Sequence changes in a minibinder against a uromodulin-like protein

The target surface considered here was formed by loops and presented a mixture of aromatic, small nonpolar, polar and charged side chains. It belonged to a uromodulin-like protein from Osteoglossocephalai, and the sequence used may be a single domain of that protein. The binder was a helical miniprotein of 66 residues.

Target sequence: ASPSRCLDPCLHYTALDDAWRSTDFDAVSGPRMCDSQRNWHGWYRLFLNNASVQMPERCVEKYKCGTDAPVWLTAPHPTTGDGVVEYGVCGSWTQGCCHFALSPILVKACLGNYYVYKFVSTAACNLAYCADSDKPHISW

Starting binder sequence: PDVEGMTIGELEALRRRLEARKRELEILADPAWKQGDLAEFNRHFAEHDRVRDRLVEVERRLRELQ

Structure prediction before any mutation:
């Protein structure tokens, strides 16, 4: 078996750098992005234009993050002592911030002030995980 | 239908009809989501997506004419 099955996700993740995932990206016109059709495998780290970022911990206005219903993290991210933690996520839409309650994801806090995520299908195509443009992390 | 030949009045009427249809689909989709019926939800949301695409076209054309 490959050692990759036991690897620390803080060191073995896929970088996800999609400008459209930004909480500042307006999805009112143009193609809508969705996270239901992607083959999610392993762990991911979010970037916007090469800057390390995180999921928003706040409700995000509908039609942001390149999609109709932006998906945000319903509790503050973990600390490095917490290990791998399961988190609820919500999609904001017409009936409020948690109009869509989604399957939970796994999150791990990493040394160096960043997070990694084990994402799953959003189940519906007009939902996508957001990257918070208001909270860039500067690596040291 | 082709928005390029429509008058401003026709475009505004179409926009109102599409906005009403979009809201109707949101209402139809919500119970399906709450019940876990993803097939039904996705059928309504596929049509919602088509209506949204038509609204984008109508709004673009209205901006061009105004």

All structures were predicted, and the effect of each change was inferred from a computed score for the interface, with nothing measured. Each step was made on the best design so far, called the parent, and compared with it. The starting binder could not be placed on the target with confidence.

Step 1. Binder Arg52, in the second helix, was changed to Lys, and predicted affinity was essentially unchanged. The exchange kept the positive charge while replacing a guanidinium group with an amine. Neither version had a reliable position on the target, so no contacts could be compared. The starting design remained the parent.

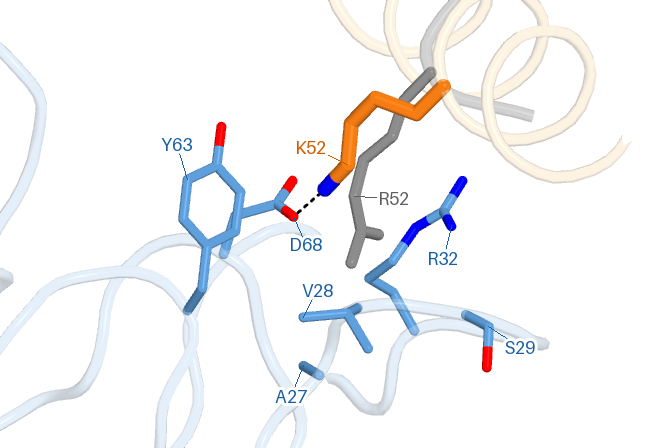
Arg52 to Lys near target Val28, Arg32, Tyr63 and Asp68, with the old side chain in gray, the new one in orange and target residues in blue. In every panel, a dashed line is a polar contact in that particular model; the text counts only contacts that most of the models share.

Step 2. Changing Asp53 to Tyr, also in the second helix, made no appreciable difference to the score. An aromatic ring replaced a short acidic side chain, but the placement of the binder stayed uncertain. The change was not retained.

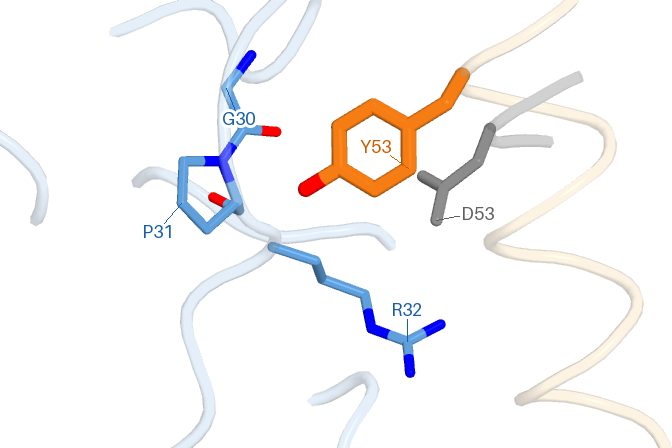
Asp53 to Tyr, with target Gly30, Pro31 and Arg32.

Step 3. Lys22 to Arg and Glu26 to His in the first helix were combined with Asn42 to Asp in the second. The variant was inferior by the score. With no dependable model of either complex, contacts could not explain the decline, and none of the three changes was carried forward.

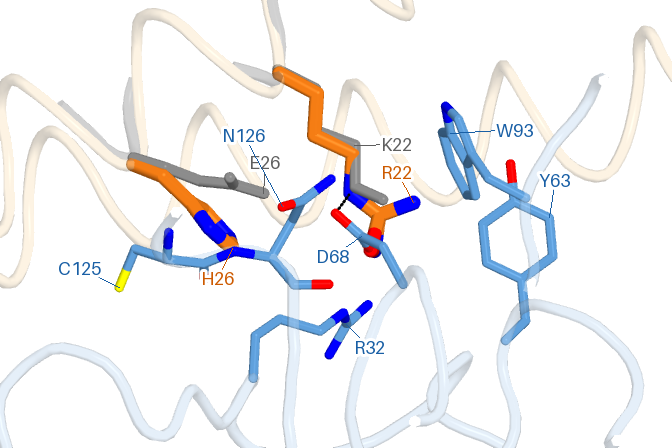
Glu26 to His and Lys22 to Arg, with the old binder laid onto the new pose and target Tyr63, Asp68 and Trp93 among the residues drawn.

Step 4. Three changes were made in the second helix: Asn42 to Asp, Phe45 to Val and Asp49 to Asn. Predicted affinity rose sharply, and a well-defined complex appeared. Binder Asp42 formed a hydrogen bond to the backbone of target Cys125, Val45 packed against target Asn126, and Asn49 lay against target Arg32 while hydrogen bonding to target Asp68. An amide at position 49 can donate a hydrogen bond to a carboxylate that an aspartate would tend to repel, which may have helped, although no single change could be credited. This variant became the parent.

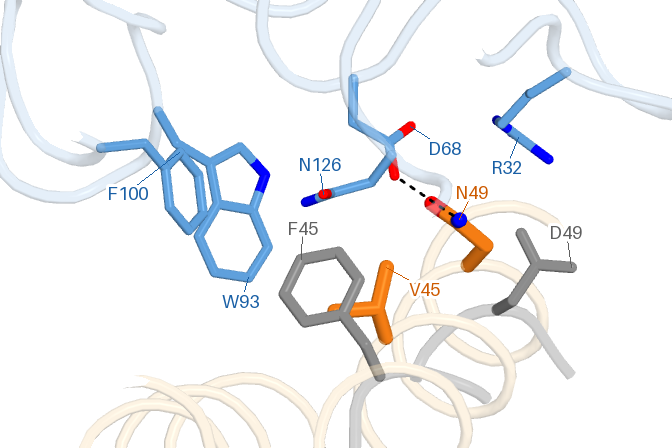
Phe45 to Val and Asp49 to Asn, with target Arg32, Asp68, Trp93, Phe100 and Asn126.

Step 5. Leu38 to Ile, near the start of the second helix, was predicted to improve binding. The leucine had rested on target Ala123, whereas the isoleucine rested on the neighboring Ala124. Since the two side chains are equal in size and both nonpolar, the earlier branching of isoleucine probably fitted this alanine patch better. Ile38 was kept in the new parent.

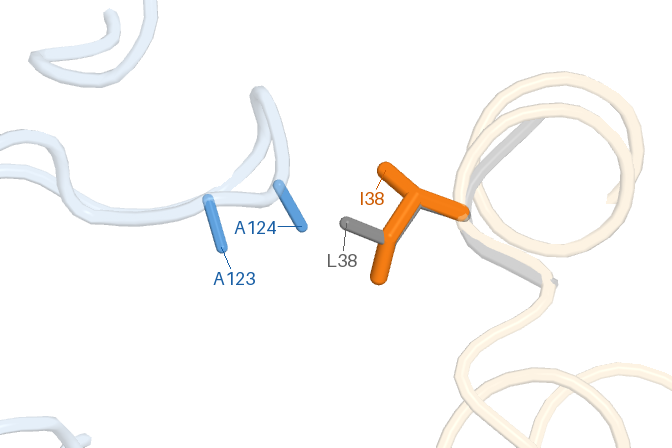
Leu38 to Ile, with target Ala123 and Ala124.

Step 6. Glu26 to Asp, Asn49 to Tyr and Arg52 to Val together were strongly disfavored by the calculation. In the parent, Glu26 touched target Thr94, Asn49 contacted target Arg32 and Asp68, and Arg52 packed against target Tyr63, though close to the like charge of Arg32. The variant could no longer be placed reliably. Shorter side chains at 26 and 52 may have failed to reach the target, or the ring at 49 may have been too bulky. The parent was retained.

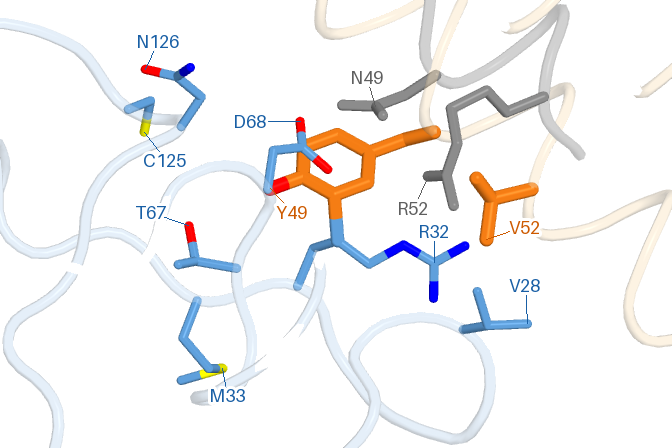
Asn49 to Tyr and Arg52 to Val, with target Val28, Arg32, Asp68 and Asn126 among the residues drawn.

Step 7. With Phe41 to Asn as the only change, predicted affinity fell steeply. The phenyl ring, on the second helix, had packed against target Phe100, Ala124 and Asn126, and without it the model gave no settled complex. In this parent, which had only a small valine one turn away at 45, the ring appeared to supply essential nonpolar contact. Phe41 stayed in place.

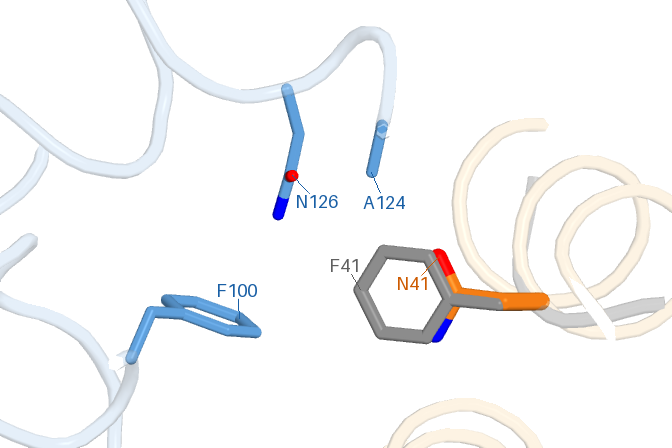
Phe41 to Asn, with the variant laid onto the parent's pose beside target Phe100, Ala124 and Asn126.

Step 8. The combination of Glu26 to Val, Asp30 to Gln and Asn49 to Gln was predicted to impair binding severely. Glu26 had contacted target Thr94, Asp30 had only grazed target Gln95 and His99, and Asn49 had hydrogen bonded to target Asp68. The variant lacked a dependable binding position and was discarded. Glutamine kept the amide at 49 but may have been too long for that bond; the simultaneous loss of two acidic groups from the first helix could equally have been responsible.

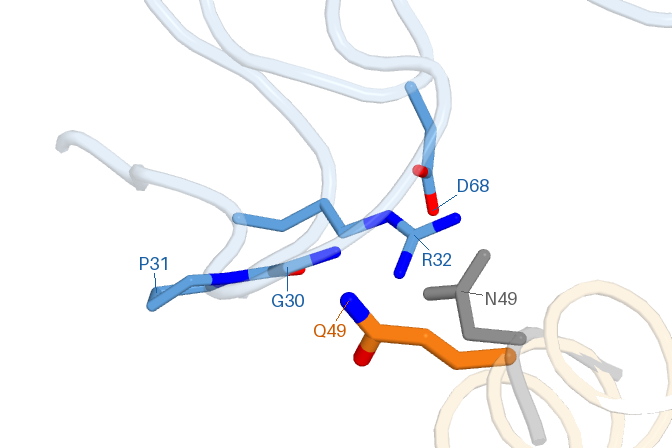
Asn49 to Gln, with the variant laid onto the parent's pose beside target Gly30, Pro31, Arg32 and Asp68.

Step 9. Asp53 to Ser left predicted affinity about level. The aspartate had formed a salt bridge with target Arg32, whereas the serine made no persistent contact; elsewhere, binder Trp33 gained packing against target Ala123. The salt bridge may have contributed little, as is common for exposed ion pairs, or the new packing may have offset its loss. The parent kept Asp53.

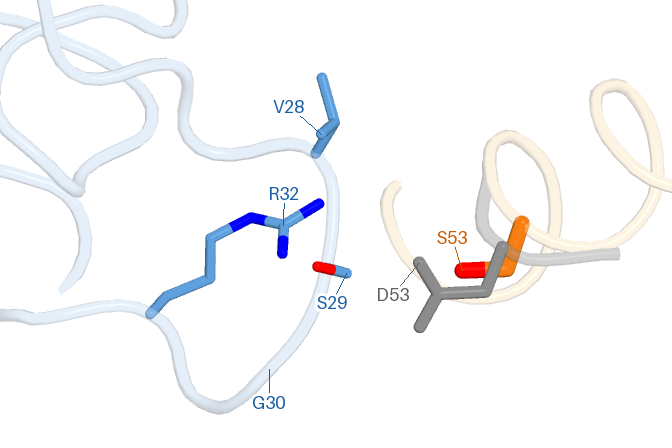
Asp53 to Ser, with target Val28, Ser29, Gly30 and Arg32.

Step 10. When Glu26 to Thr, Ile38 to Trp and Phe41 to Thr were introduced together, predicted affinity decreased greatly. The original residues had contacted target Thr94, Ala124 and the patch around Phe100, respectively, and no reliable complex remained. Losing the ring at 41 had been enough to cause such a drop in step 7, so little could be concluded about the other two changes. All three were dropped.

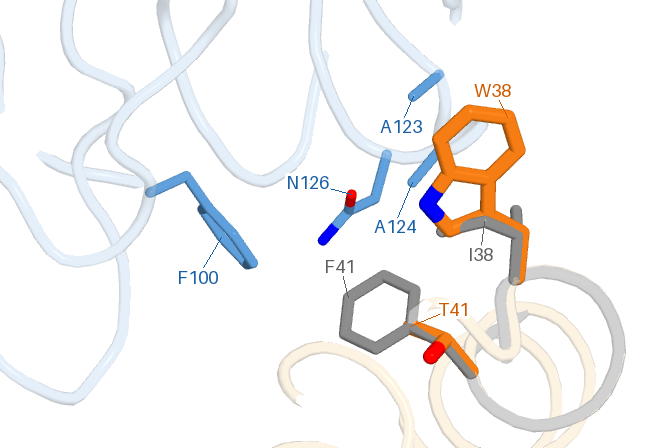
Ile38 to Trp and Phe41 to Thr, with the variant laid onto the parent's pose beside target Phe100, Ala123, Ala124 and Asn126.

Step 11. Ile38 to Lys gave a design far inferior by the score. Isoleucine had packed against target Ala124, but the lysine variant could not be positioned with confidence. An alanine side chain offers no partner for a charge, and this site seemed to need a compact nonpolar residue. Ile38 was retained.

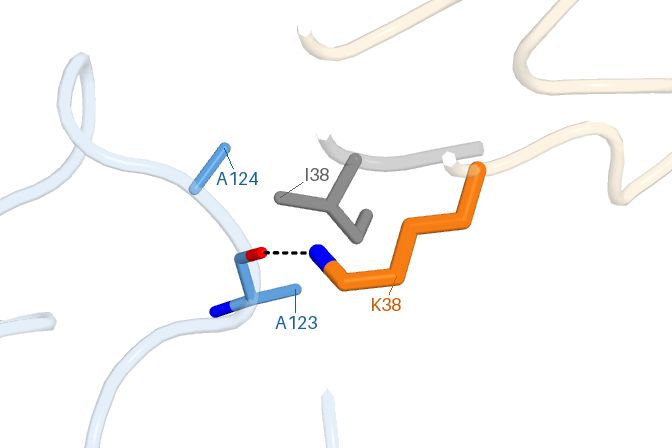
Ile38 to Lys, with target Ala123 and Ala124.

Step 12. Gln35 to Arg at the end of the first helix, Phe41 to Asn and Val45 to Phe were made together, and the result was favored by the calculation. Neither residue at 35 made lasting contact with the target. Asn41 gave up the former ring's packing and hydrogen bonded to target Asn126. Phe45 reached target Asp68, Trp93, Phe100 and Asn126, where valine had touched only the last. Binder Glu26 also gained a salt bridge with target Lys62 and a backbone hydrogen bond with Trp93, although binder Lys22 came near the like charge of Lys62. The contrast with step 7 suggested that the ring at 45 took over the nonpolar role and allowed a polar residue at 41, but this was not tested apart from Arg35. The variant became the parent.

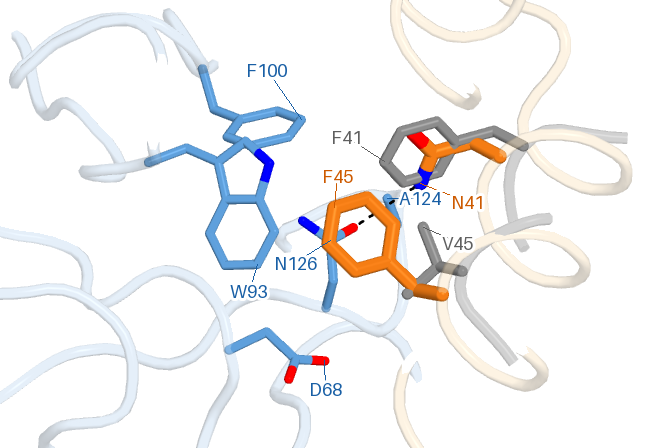
Val45 to Phe and Phe41 to Asn, with target Asp68, Trp93, Phe100, Ala124 and Asn126.

Step 13. Gly5 to Thr, Lys22 to Ala and His48 to Tyr were jointly neutral by the score. Position 5 made no steady contact, and Ala22 removed the positive charge near target Lys62. Like the histidine, Tyr48 hydrogen bonded to target Tyr63 and packed against Trp93, but it no longer packed against Tyr63. Binder Asn49 gained a backbone hydrogen bond with target Arg32, while Glu26 lost its salt bridge with Lys62 and its backbone hydrogen bonds with Trp93 and Gln95. These gains and losses may have canceled, and the parent stood.

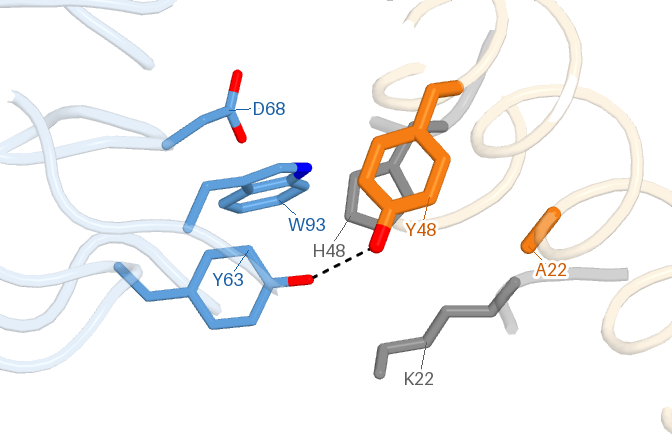
His48 to Tyr and Lys22 to Ala, with target Tyr63, Asp68 and Trp93.

Step 14. Asp30 to Thr, Asp42 to Trp and Val56 to Asn were tried together, and predicted affinity fell by a wide margin. In the parent, Asp30 hydrogen bonded to target Gln95 and His99, Asp42 lay against target Ala124 and Cys125 and bonded to the latter's backbone, and Val56 only brushed target Val28 and Ser29. The variant had no well-defined position and was set aside. An indole would be hard to fit where a small carboxylate met the backbone, though the change at 30 could also have mattered.

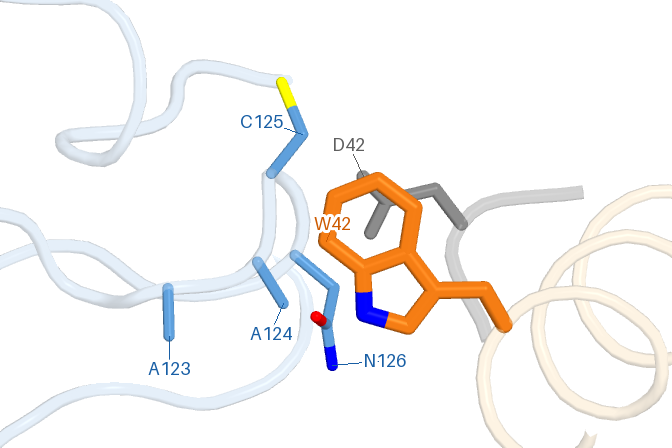
Asp42 to Trp, with target Ala123, Ala124, Cys125 and Asn126.

Step 15. Gly5 to Thr, this time alone, had no clear effect on predicted binding. The position lay in a loop near the binder's amino terminus, and neither residue engaged the target. Gly5 was kept.

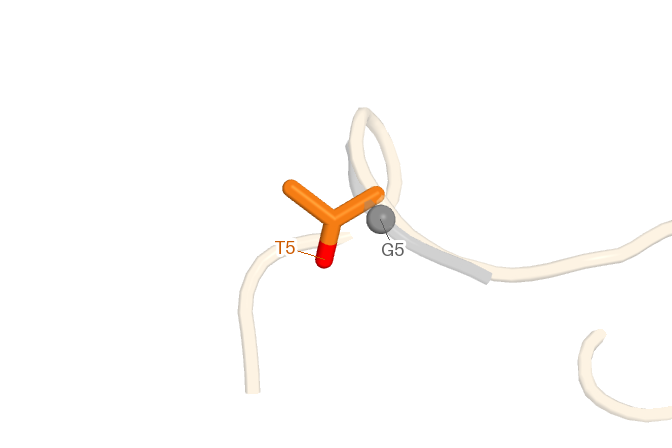
Gly5 to Thr, with no target residue close enough to be drawn.

Step 16. Ala20 to Asp, Asp42 to Asn and His48 to Leu, in combination, were heavily disfavored by the calculation. Ala20, in the first helix, had made no steady contact. Asp42 had bonded to the backbone of target Cys125, and His48 had hydrogen bonded to target Tyr63 while packing against Tyr63 and Trp93. No reliable complex was obtained. Leucine cannot form the side-chain hydrogen bond, and asparagine is a weaker acceptor than aspartate, so either change could account for the loss. The parent was retained.

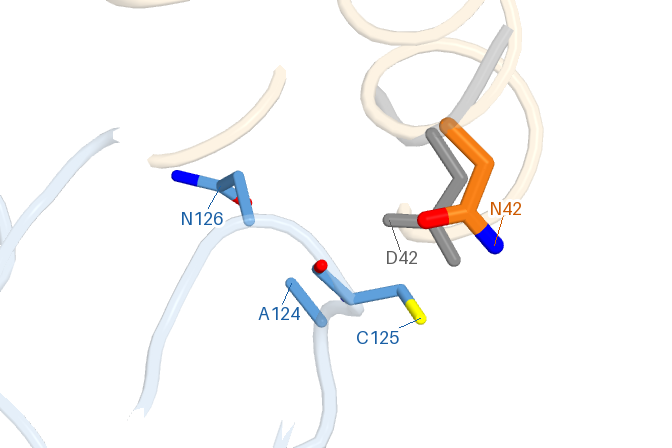
Asp42 to Asn, with the variant laid onto the parent's pose beside target Ala124, Cys125 and Asn126.

The best design overall came from step 12. It was far superior to the start by the score and had a confidently predicted interface. It carried Gln35 to Arg, Leu38 to Ile, Phe41 to Asn, Asn42 to Asp and Asp49 to Asn, with position 45 restored to phenylalanine.

Final binder sequence: PDVEGMTIGELEALRRRLEARKRELEILADPAWKRGDIAENDRHFAEHNRVRDRLVEVERRLRELQ

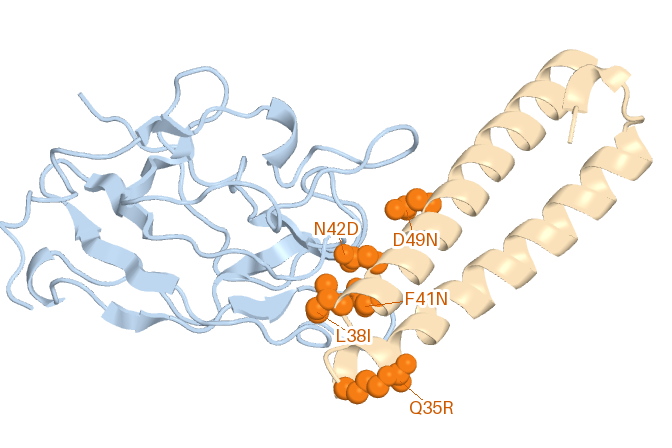
The whole final complex, with the target in pale blue, the binder in pale orange and side chains that differ from the start as orange spheres.

The predictions favored an interface carried mainly by the binder's second helix. They called for a branched nonpolar residue, preferably Ile, at 38 against target Ala123 and Ala124, and for an aromatic ring at 41 or 45 against target Phe100. The best arrangement had Phe45, which also reached Trp93, with Asn41 bonding to Asn126. Around this core, the favored designs had Asp42 at the backbone of target Cys125, Asn49 at Asp68, and a polar aromatic residue at 48 against Tyr63 and Trp93, although these preferences came only from combined changes. On the first helix, Glu26 contacted target Lys62 and the Trp93 to Gln95 loop, Asp30 bonded to Gln95 and His99, and Trp33 packed against Phe100 and Leu102, but none was tested alone. Positions 5 and 53 tolerated the replacements tried. The calculations argued against lysine at 38, against leaving both 41 and 45 without a ring and, less certainly, against replacing Asp42 or Asn49, even with close chemical relatives.